User: A tryptophan sits in a loop beside the helices of this site, on a DUF1016 N-terminal domain-containing protein from Micrococcales. What does an antibody Fv need to bind there?

Target: MNELAVPANYPAVLADLRKRVRQARARTQRQVNAELVGLYWSIGTTILTQQNTAGWGAGVVEQLAMDLRATFPDMRGLSRRNLLYMRAFAAAWPEANMHEVVQQPVARNPLGPRHHPSRQARHPR

Starting Fv: VH: QVQLVESGAEVKKPGSSVKVSCKASGGTLDKYVVSWVRQAPGRGLEWMGRFWFELDVANYAQNFPGRVTITADKSTSTVYMELRSLTSDDTAVYYCARSGLTPDGNVWGQGTMVTVSS VL: AIRMTQSPSTLSASVGDRVTITCRASQTISKYLAWYQQKPGKAPKLLIYDASSLQSGVPSRFSGSGSGTEFTLTISSLQPDDFATYYCQQYYSILYSTFGQGTRLEIK

Predicted structure:
């Protein structure tokens, strides 16, 4: 510390601000991670449901990967391989609930009726 | 047979951080989920978070607000857990565990003792 | 957050006894429950997954039952190797998992 340049309380103020910045960044990343897991499960659920009920063929997953990547070129993880893994994820967890994540993001989450009609109606938190 | 080998025991001072590694030997992690679970001496198991290798994302227990980061190096089949702002309450054995999308056939590391004392 | 509560916290029993340990979830977790055995100084060992499916290599005297909010682990005839601490775990949430507080099974 420069003995000429800072007030006596400066180290304490700096330590507090460092802590607050770290906490805010970690909280933001935690929310992004939770939203991505929920999205991936939802994509997997959609693929699984449409293949079982609407006769989506073997090539539809590849077409979906191509179309999603074209729409979201800055987003990683939308490869055919990853979409098939998302389907496997949904198949292993068909009764699991994402309700809490979708409804409890950082303070700005609108908590109104946003549930998909399929799977979330049975698991309130 | 896959084995999970964790890094060695650590002694840390309050306020510091620890980073524990978990490496797969005799197998890979690239299609798996790796969880971190800790156990304070004489206490129960506490789930901390997990890393999804195929999704390249981690998610965390809410009782470690902003203190835990789980990362992976796919090229070395290694997962890392970093716990920051340590207190004496963080003294525990830290386990990694590998599973598929369901817990059947899961494999546990040997545990890493982390002691936090001045 | 989904809380898991085990009962009893400690159980004394003799070799040959039939033992039942209960795990209750604070909300439905469907079948997404696992049971683990842990001996001192060792990592937990999976016994039961999906409430009632026996993990490969686990003796058939272990069984699990239940769905929704109430689950049991049963050991039909205790062996000396079975004295340990037992934990239940929910994995119904895709965002986190929770363990019960544990049940210590002691020799009487």
């Amino acid at each position: 510390m420069n003995e000429l340049a800072v007030p006596a309380n400066y180290p304490a103020v700096l330590a507090d601000l460092r802590k607050r910045v770290r906490q805010a960044r970690a909280r933001t990343q935690r929310q992004v991670n939770a939203e991505l897991v929920g999205l991936y499960w939802s994509i997997g659920t959609t693929i699984l449901t449409q293949q079982n009920t609407a006769g989506w063929g073997a090539g539809v997953v590849e077409q979906l990967a191509m179309d999603l990547r074209a729409t979201f070129p800055d987003m990683r993880g939308l490869s055919r391989r990853n979409l098939l893994y998302m389907r496997a994820f949904a198949a292993a967890w068909p009764e699991a609930n994402m309700h809490e994540v979708v409804q409890q993001p950082v303070a700005r989450n609108p908590l109104g009726p946003r549930h998909h009609p399929s799977r979330q109606a049975r698991h309130p938190r | 047979q896959v084995q999970l080998v964790e890094s060695g025991a650590e002694v840390k001072k309050p306020g510091s951080s620890v980073k524990v590694s978990c490496k797969a030997s005799g197998g890979t992690l690239d299609k798996y989920v790796v969880s971190w679970v800790r156990q304070a001496p004489g206490r129960g198991l506490e789930w901390m978070g997990r890393f999804w290798f195929e999704l390249d994302v981690a998610n965390y227990a809410q009782n470690f607000p902003g203190r835990v980061t789980i990362t992976a190096d796919k090229s070395t089949s290694t997962v890392y857990m970093e716990l920051r702002s340590l207190t004496s309450d963080d003294t525990a054995v830290y386990y990694c565990a590998r599973s598929g999308l369901t817990p059947d056939g899961n494999v546990w590391g040997q545990g890493t003792m982390v002691t936090v004392s001045s | 957050a989904i809380r898991m509560t085990q009962s009893p916290s400690t159980l004394s029993a003799s070799v040959g006894d039939r033992v039942t340990i209960t795990c209750r979830a604070s909300q439905t977790i469907s079948k997404y429950l696992a049971w683990y055995q842990q001996k001192p100084g060792k990592a937990p060992k999976l016994l039961i997954y999906d409430a009632s499916s026996l993990q490969s290599g686990v003796p058939s005297r272990f069984s699990g039952s239940g769905s929704g909010t109430e689950f049991t682990l049963t050991i039909s005839s205790l062996q000396p190797d079975d004295f340990a601490t037992y934990y239940c775990q929910q994995y119904y949430s895709i965002l986190y998992s929770t363990f019960g507080q544990g049940t210590r099974l002691e020799i009487k």

Model: All structures and binding effects here are computed, not measured. With each chain numbered sequentially, that tryptophan is target Trp93. The target's helices present hydrophobic Val37, Tyr85 and Phe89, while its Arg81 and Glu95 add charge.

User: Heavy Leu55 rests against target Tyr40, Tyr85 and Phe89; light Tyr96 has no stable contact. What about heavy Leu55 to His with light Tyr96 to Leu?

Model: Predicted affinity decreases sharply, and no reliable pose emerges. Polar histidine may suit that aromatic patch poorly, but either substitution could be responsible.

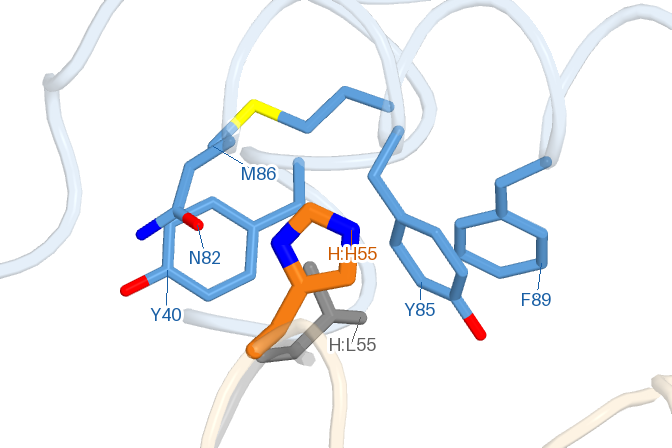
Heavy Leu55 to His, overlaid on the earlier pose near target Tyr40, Tyr85 and Phe89, with the old side chain gray, the new orange and target residues blue. Each close-up shows one of several predicted models, with close polar atoms joined by dashes; only those that persist from model to model count as bonds in the text.

User: Heavy Trp52 touches target Phe89, light Ser93 grazes target Trp93, and light Ile94 meets target Val37, Trp41, Phe89, Trp93 and Met98. Suppose heavy Trp52 to Phe joins light Ser93 to Gly, Ile94 to His and Tyr96 to Leu?

Model: That design ranks far lower and cannot be placed confidently. Histidine in such hydrophobic surroundings is one plausible cause among the four.

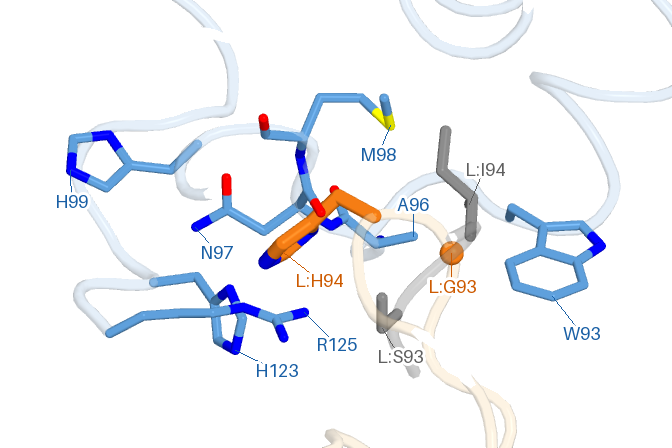
Light Ile94 to His and Ser93 to Gly, overlaid on the earlier pose near target Trp93, Ala96 and Met98.

User: Light Tyr32 only brushes target Ala92, Pro94 and Glu95. And Tyr32 to Leu alone?

Model: It comes out far behind in the prediction, without a dependable pose. Such faint contacts hardly explain that, though this loop may prefer a longer, polar-tipped neighbor.

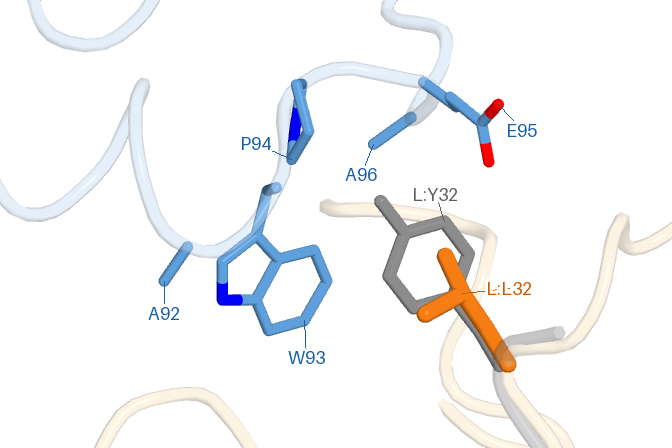
Light Tyr32 to Leu, overlaid on the earlier pose near target Ala92, Pro94 and Glu95.

User: How about light Tyr32 to Arg with heavy Glu54 to Gln? That glutamate forms a salt bridge with target Arg81 and lies against target Tyr85.

Model: Predicted affinity increases, making this the incumbent, the design to build on. In a shifted pose, heavy Gln54 keeps target Tyr85 and hydrogen-bonds to target Asn82, while heavy Asp30 takes over the salt bridge. Light Arg32 bonds to the target's Ala92 backbone and leans on its Trp93. Either new hydrogen bond could contribute.

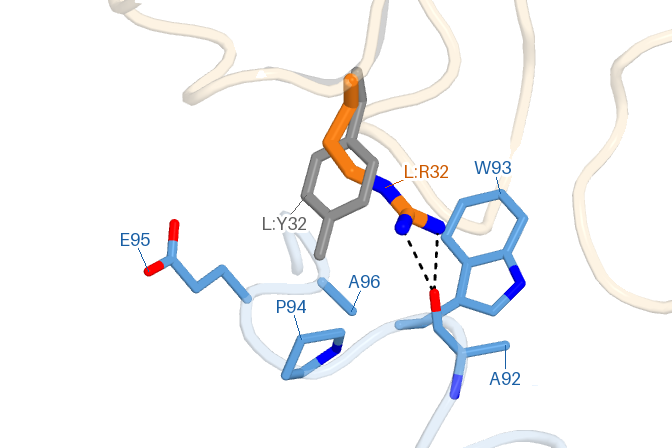
Light Tyr32 to Arg beside target Ala92, Trp93 and Glu95.

User: Heavy Leu101 contacts target Tyr85, Ala88 and Phe89, with a backbone hydrogen bond to target Trp93. What does Leu101 to Val do?

Model: It ranks lower than the incumbent. The pose moves, valine trades target Ala88 for Ala92, and light Tyr96 bonds to target Glu100. The shorter side chain probably fills this space less well.

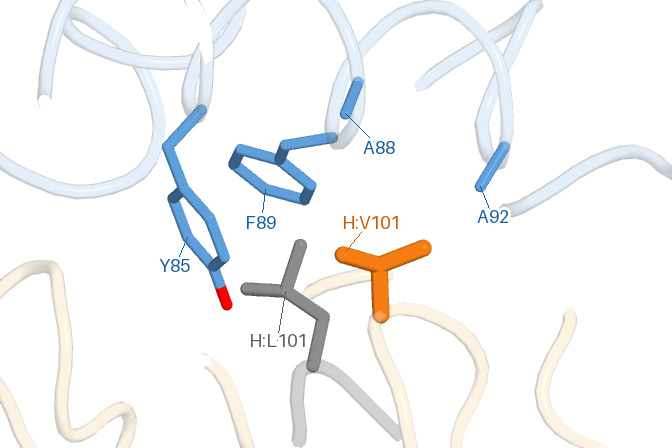
Heavy Leu101 to Val among target Tyr85, Ala88, Phe89 and Ala92.

User: Heavy Ser99 makes no lasting contact. What about Ser99 to Arg?

Model: This comes out ahead in the prediction and is carried forward. Arginine just reaches target Trp93, which gains a backbone hydrogen bond with light Tyr91 but loses its bond with heavy Leu101 and its packing with light Arg32. The benefit may lie in that rearrangement.

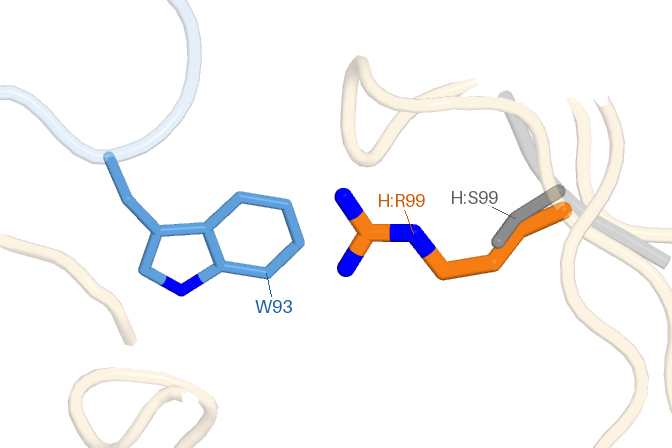
Heavy Ser99 to Arg near target Trp93.

User: And heavy Asp104 to Glu, also at a position without a steady partner?

Model: Predicted affinity holds about level, so the incumbent stays. Glutamate finds no partner either, although the pose shifts and light Tyr92 settles against target Glu95.

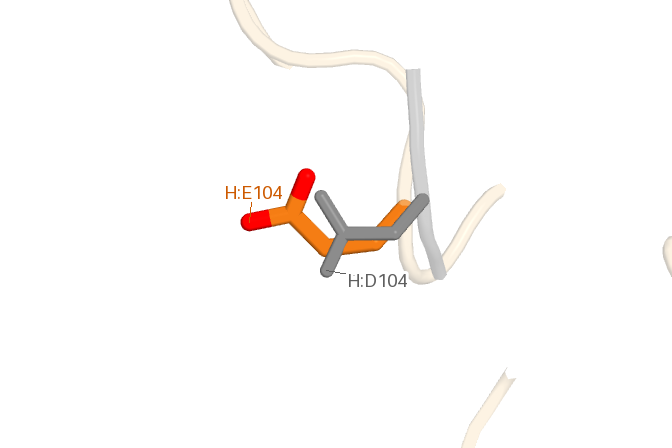
Heavy Asp104 to Glu, with no target residue close enough to draw.

User: Heavy Trp52 now lies against target Phe89 and Trp93. How does Trp52 to Phe fare alone?

Model: It ranks about the same and is not kept. In an adjusted pose, the smaller ring retains only target Phe89, which heavy Leu55 loses. A single ring appears sufficient.

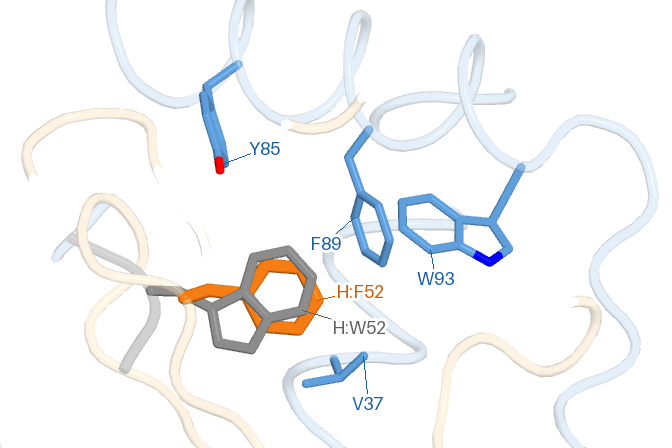
Heavy Trp52 to Phe beside target Phe89 and Trp93.

User: Consider heavy Lys31 to Gly, Val33 to Ile and Asp104 to Glu, plus light Tyr91 to His. Heavy Lys31 has a backbone bond to target Tyr85, which heavy Val33 grazes; heavy Asp104 is unengaged, and light Tyr91 has its backbone bond to target Trp93.

Model: The combination ranks higher and becomes the incumbent. The pose shifts, both backbone bonds persist, and heavy Ile33 packs against target Trp93, while light Arg32 loses its bond to target Ala92. Isoleucine's extra carbon may help, as may removing a positive charge near target Arg81, but neither is isolated.

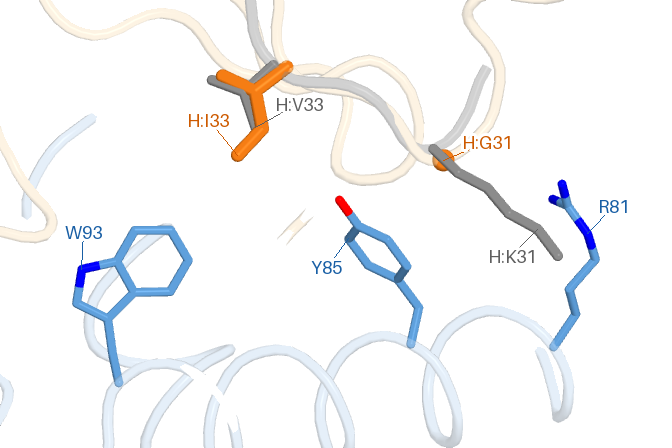
Heavy Lys31 to Gly and Val33 to Ile with target Arg81, Tyr85 and Trp93.

User: Light Ile94 touches target Val37, Phe89, Trp93 and Ala96; light Leu95 touches target Ala34, Val37 and Val101. What of Ile94 to Val with Leu95 to Pro?

Model: There is a large decrease in predicted affinity, and the pose becomes uncertain. Valine offers less surface and proline restricts the backbone, so either might spoil this loop's fit.

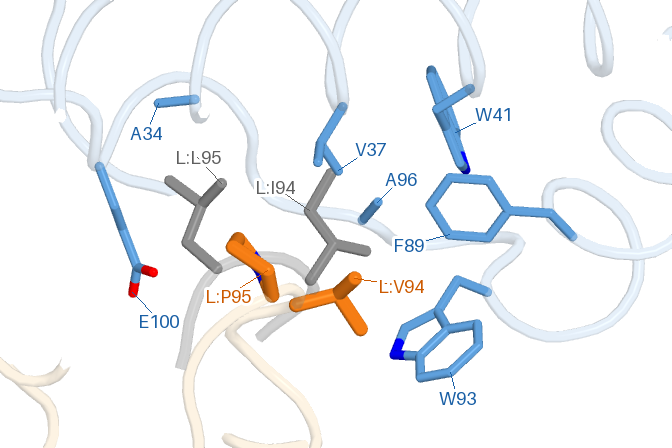
Light Ile94 to Val and Leu95 to Pro, overlaid on the earlier pose near target Ala34, Val37 and Trp93.

User: Suppose heavy Trp52 to Phe, at target Phe89 and Trp93, is paired with light Gln55 to Glu, which starts without stable contact?

Model: The prediction is roughly a tie, leaving the incumbent in place. Phenylalanine meets target Val37 and Phe89, and light Ser93 gains a backbone bond to target Trp93. Perhaps offsetting that, heavy Gln54 loses a bond to the target's Arg81 backbone, and heavy Leu55 loses target Phe89.

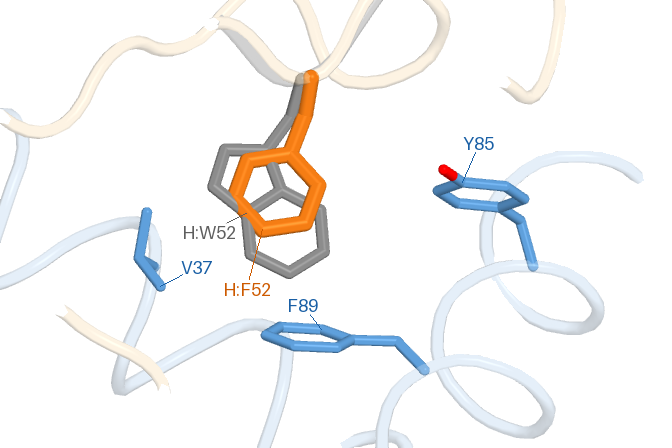
Heavy Trp52 to Phe near target Val37, Tyr85 and Phe89, with the old binder overlaid on the new pose.

User: And heavy Trp52 to Phe by itself, from those same contacts?

Model: Its rank is essentially unchanged. The pose moves, phenylalanine keeps target Phe89, and heavy Leu55 again loses it. Light Arg32 against target Glu95 and a backbone bond from light Ser93 to target Trp93 may compensate.

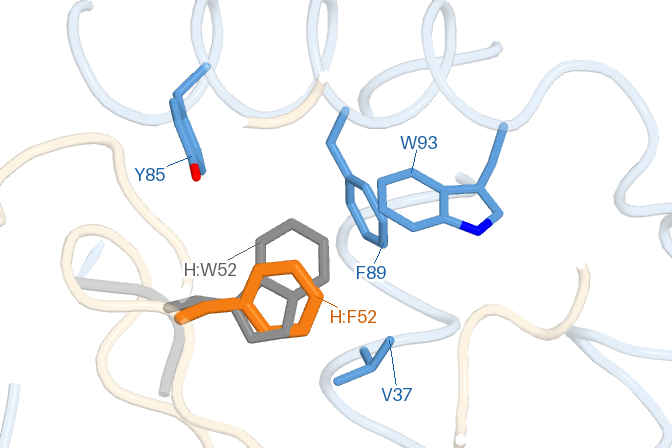
Heavy Trp52 to Phe among target Val37, Tyr85, Phe89 and Trp93.

User: What about heavy Leu55 to Ile and Arg99 to Lys, with light Arg32 to Tyr and Leu95 to Phe? Heavy Leu55 covers target Tyr40, Tyr85, Met86 and Phe89, and heavy Arg99 rests on target Trp93. Light Arg32 skims target Ala92 and Pro94; light Leu95 meets target Ala34, Val37 and Val101.

Model: That falls far behind in the prediction. In a shifted pose, heavy Ile55 keeps only the two tyrosines, heavy Lys99 scarcely reaches target Trp93, and light Tyr32 makes only faint contact. Light Phe95 exchanges target Val37 for Glu100. Heavy Gly31 and Ile33 lose their contacts, although heavy Val57 gains target Leu36. Thinner packing on the target's aromatics is a likely cause.

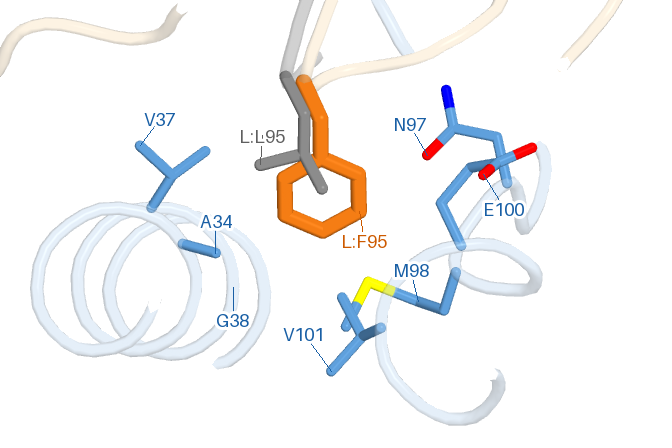
Light Leu95 to Phe near target Ala34, Val37, Glu100 and Val101.

User: Light Tyr96 grazes target Glu100. How about Tyr96 to Thr alongside heavy Trp52 to Phe, at target Phe89 and Trp93?

Model: Predicted affinity barely changes, and neither is kept. Threonine has no steady partner, and phenylalanine holds target Phe89. Heavy Ile33 and Arg99 lose target Trp93, and heavy Leu55 loses target Phe89, so the contacts don't explain the tie.

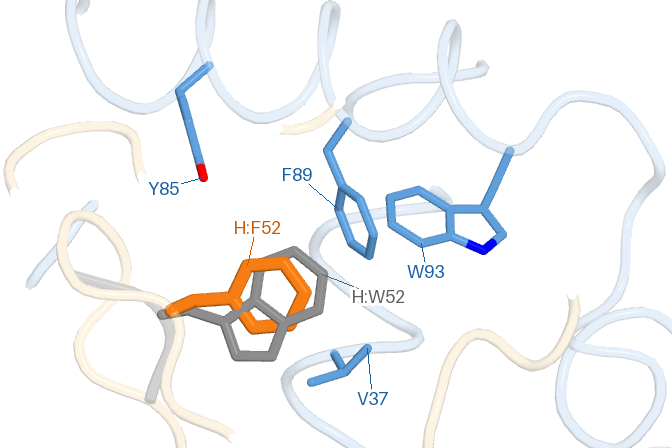
Heavy Trp52 to Phe with target Tyr85, Phe89 and Trp93.

User: Take heavy Leu55 to Asp, in the target's aromatic patch, with light Leu95 to Met, against target Ala34, Val37 and Val101. What happens?

Model: The design ranks much lower, with no trustworthy pose. Burying a charge among aromatic rings is probably costly, though methionine may contribute.

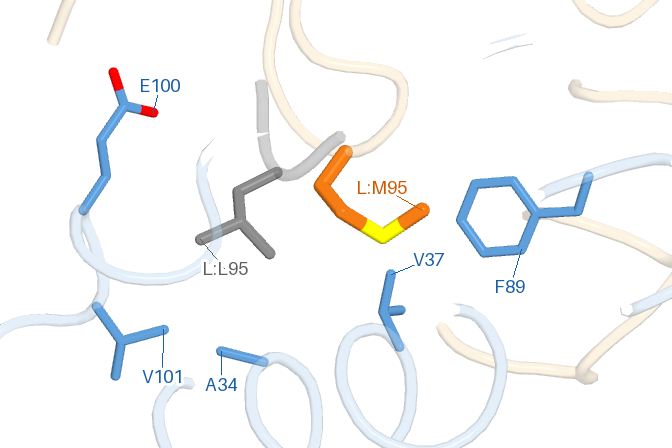
Light Leu95 to Met, overlaid on the earlier pose near target Ala34, Val37 and Val101.

User: What about light Leu95 to Tyr, from those same contacts, with light Arg32 to Tyr, where arginine skims target Ala92 and Pro94?

Model: It comes out about even in the prediction, so the incumbent remains. Light Tyr95 keeps leucine's partners and adds target Gly38 and Glu100. Light Tyr32 lies against target Pro94 and Glu95, hydrogen-bonding to the latter. Heavy Val57 gains target Leu36, while heavy Gln54 loses its bond to target Arg81. A ring evidently fits at light 95, which casts suspicion on the heavy substitutions that accompanied phenylalanine there.

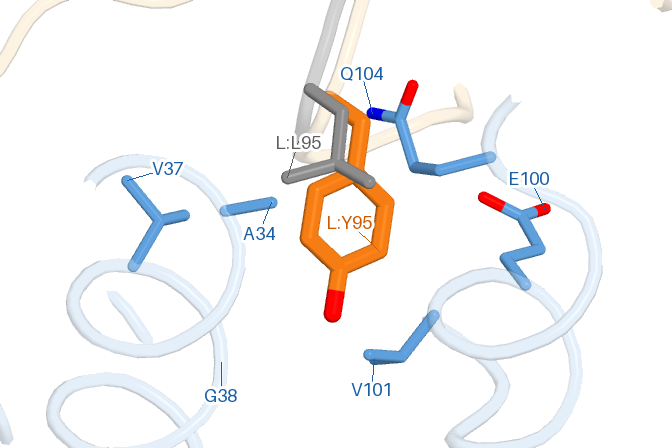
Light Leu95 to Tyr beside target Val37, Gly38, Glu100 and Val101.

User: Light Gln55 has no regular contact. What does Gln55 to Glu do alone?

Model: It ranks alongside the incumbent and is not adopted, plausibly because glutamate stays unengaged too. Heavy Trp52 gains target Val37, while heavy Ile33 loses target Trp93 and heavy Gln54 its bond to target Arg81.

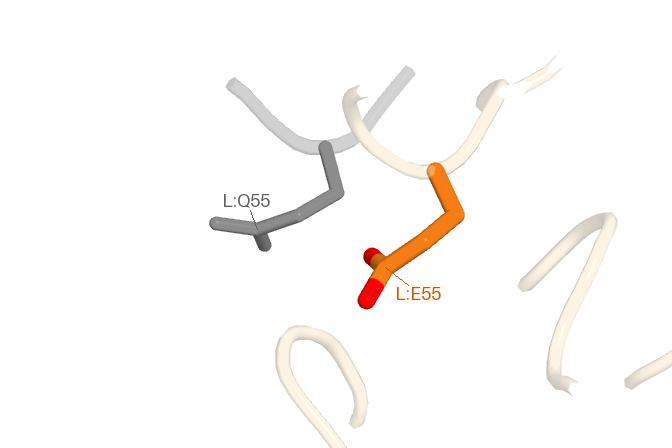
Light Gln55 to Glu, with no target residue near enough to show.

User: Which design is best overall?

Model: The one carrying heavy Lys31 to Gly, Val33 to Ile, Glu54 to Gln, Ser99 to Arg and Asp104 to Glu, with light Tyr32 to Arg and Tyr91 to His. Its predicted affinity is far above the start's, and its interface is confidently modelled.

Its sequence: VH: QVQLVESGAEVKKPGSSVKVSCKASGGTLDGYIVSWVRQAPGRGLEWMGRFWFQLDVANYAQNFPGRVTITADKSTSTVYMELRSLTSDDTAVYYCARRGLTPEGNVWGQGTMVTVSS VL: AIRMTQSPSTLSASVGDRVTITCRASQTISKRLAWYQQKPGKAPKLLIYDASSLQSGVPSRFSGSGSGTEFTLTISSLQPDDFATYYCQQHYSILYSTFGQGTRLEIK

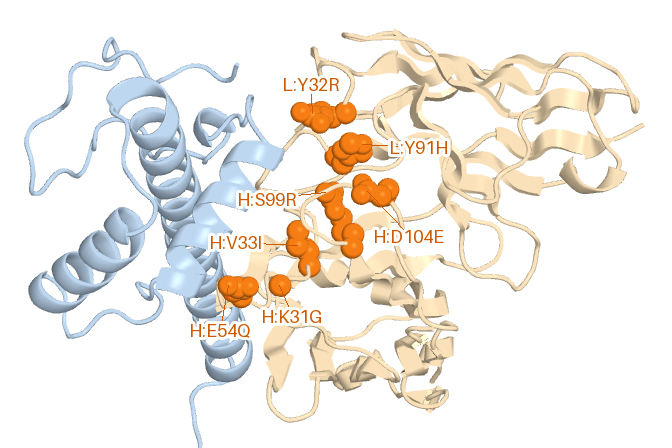
The whole complex, with the target pale blue, the binder pale orange and side chains that differ from the start as orange spheres.

User: So what does this target want?

Model: The predictions favor hydrophobic coverage of its helices: leucines at heavy 55 and 101 against target Tyr85 and Phe89, tryptophan or phenylalanine at heavy 52, isoleucine at light 94, and leucine or tyrosine at light 95 over target Val37.

Around target Trp93, they favor heavy Arg99, accompanied by heavy Ile33 and backbone bonds from light 91 and 92. At the edges, heavy Asp30 pairs with target Arg81, heavy Gln54 with target Asn82, and light Ser30 with target Glu95, while light 32 accepts arginine or tyrosine.

They disfavor valine at heavy 101 and leucine at light 32. On evidence from combined substitutions only, they also argue against polar, charged or beta-branched residues at heavy 55, histidine or valine at light 94, and proline at light 95.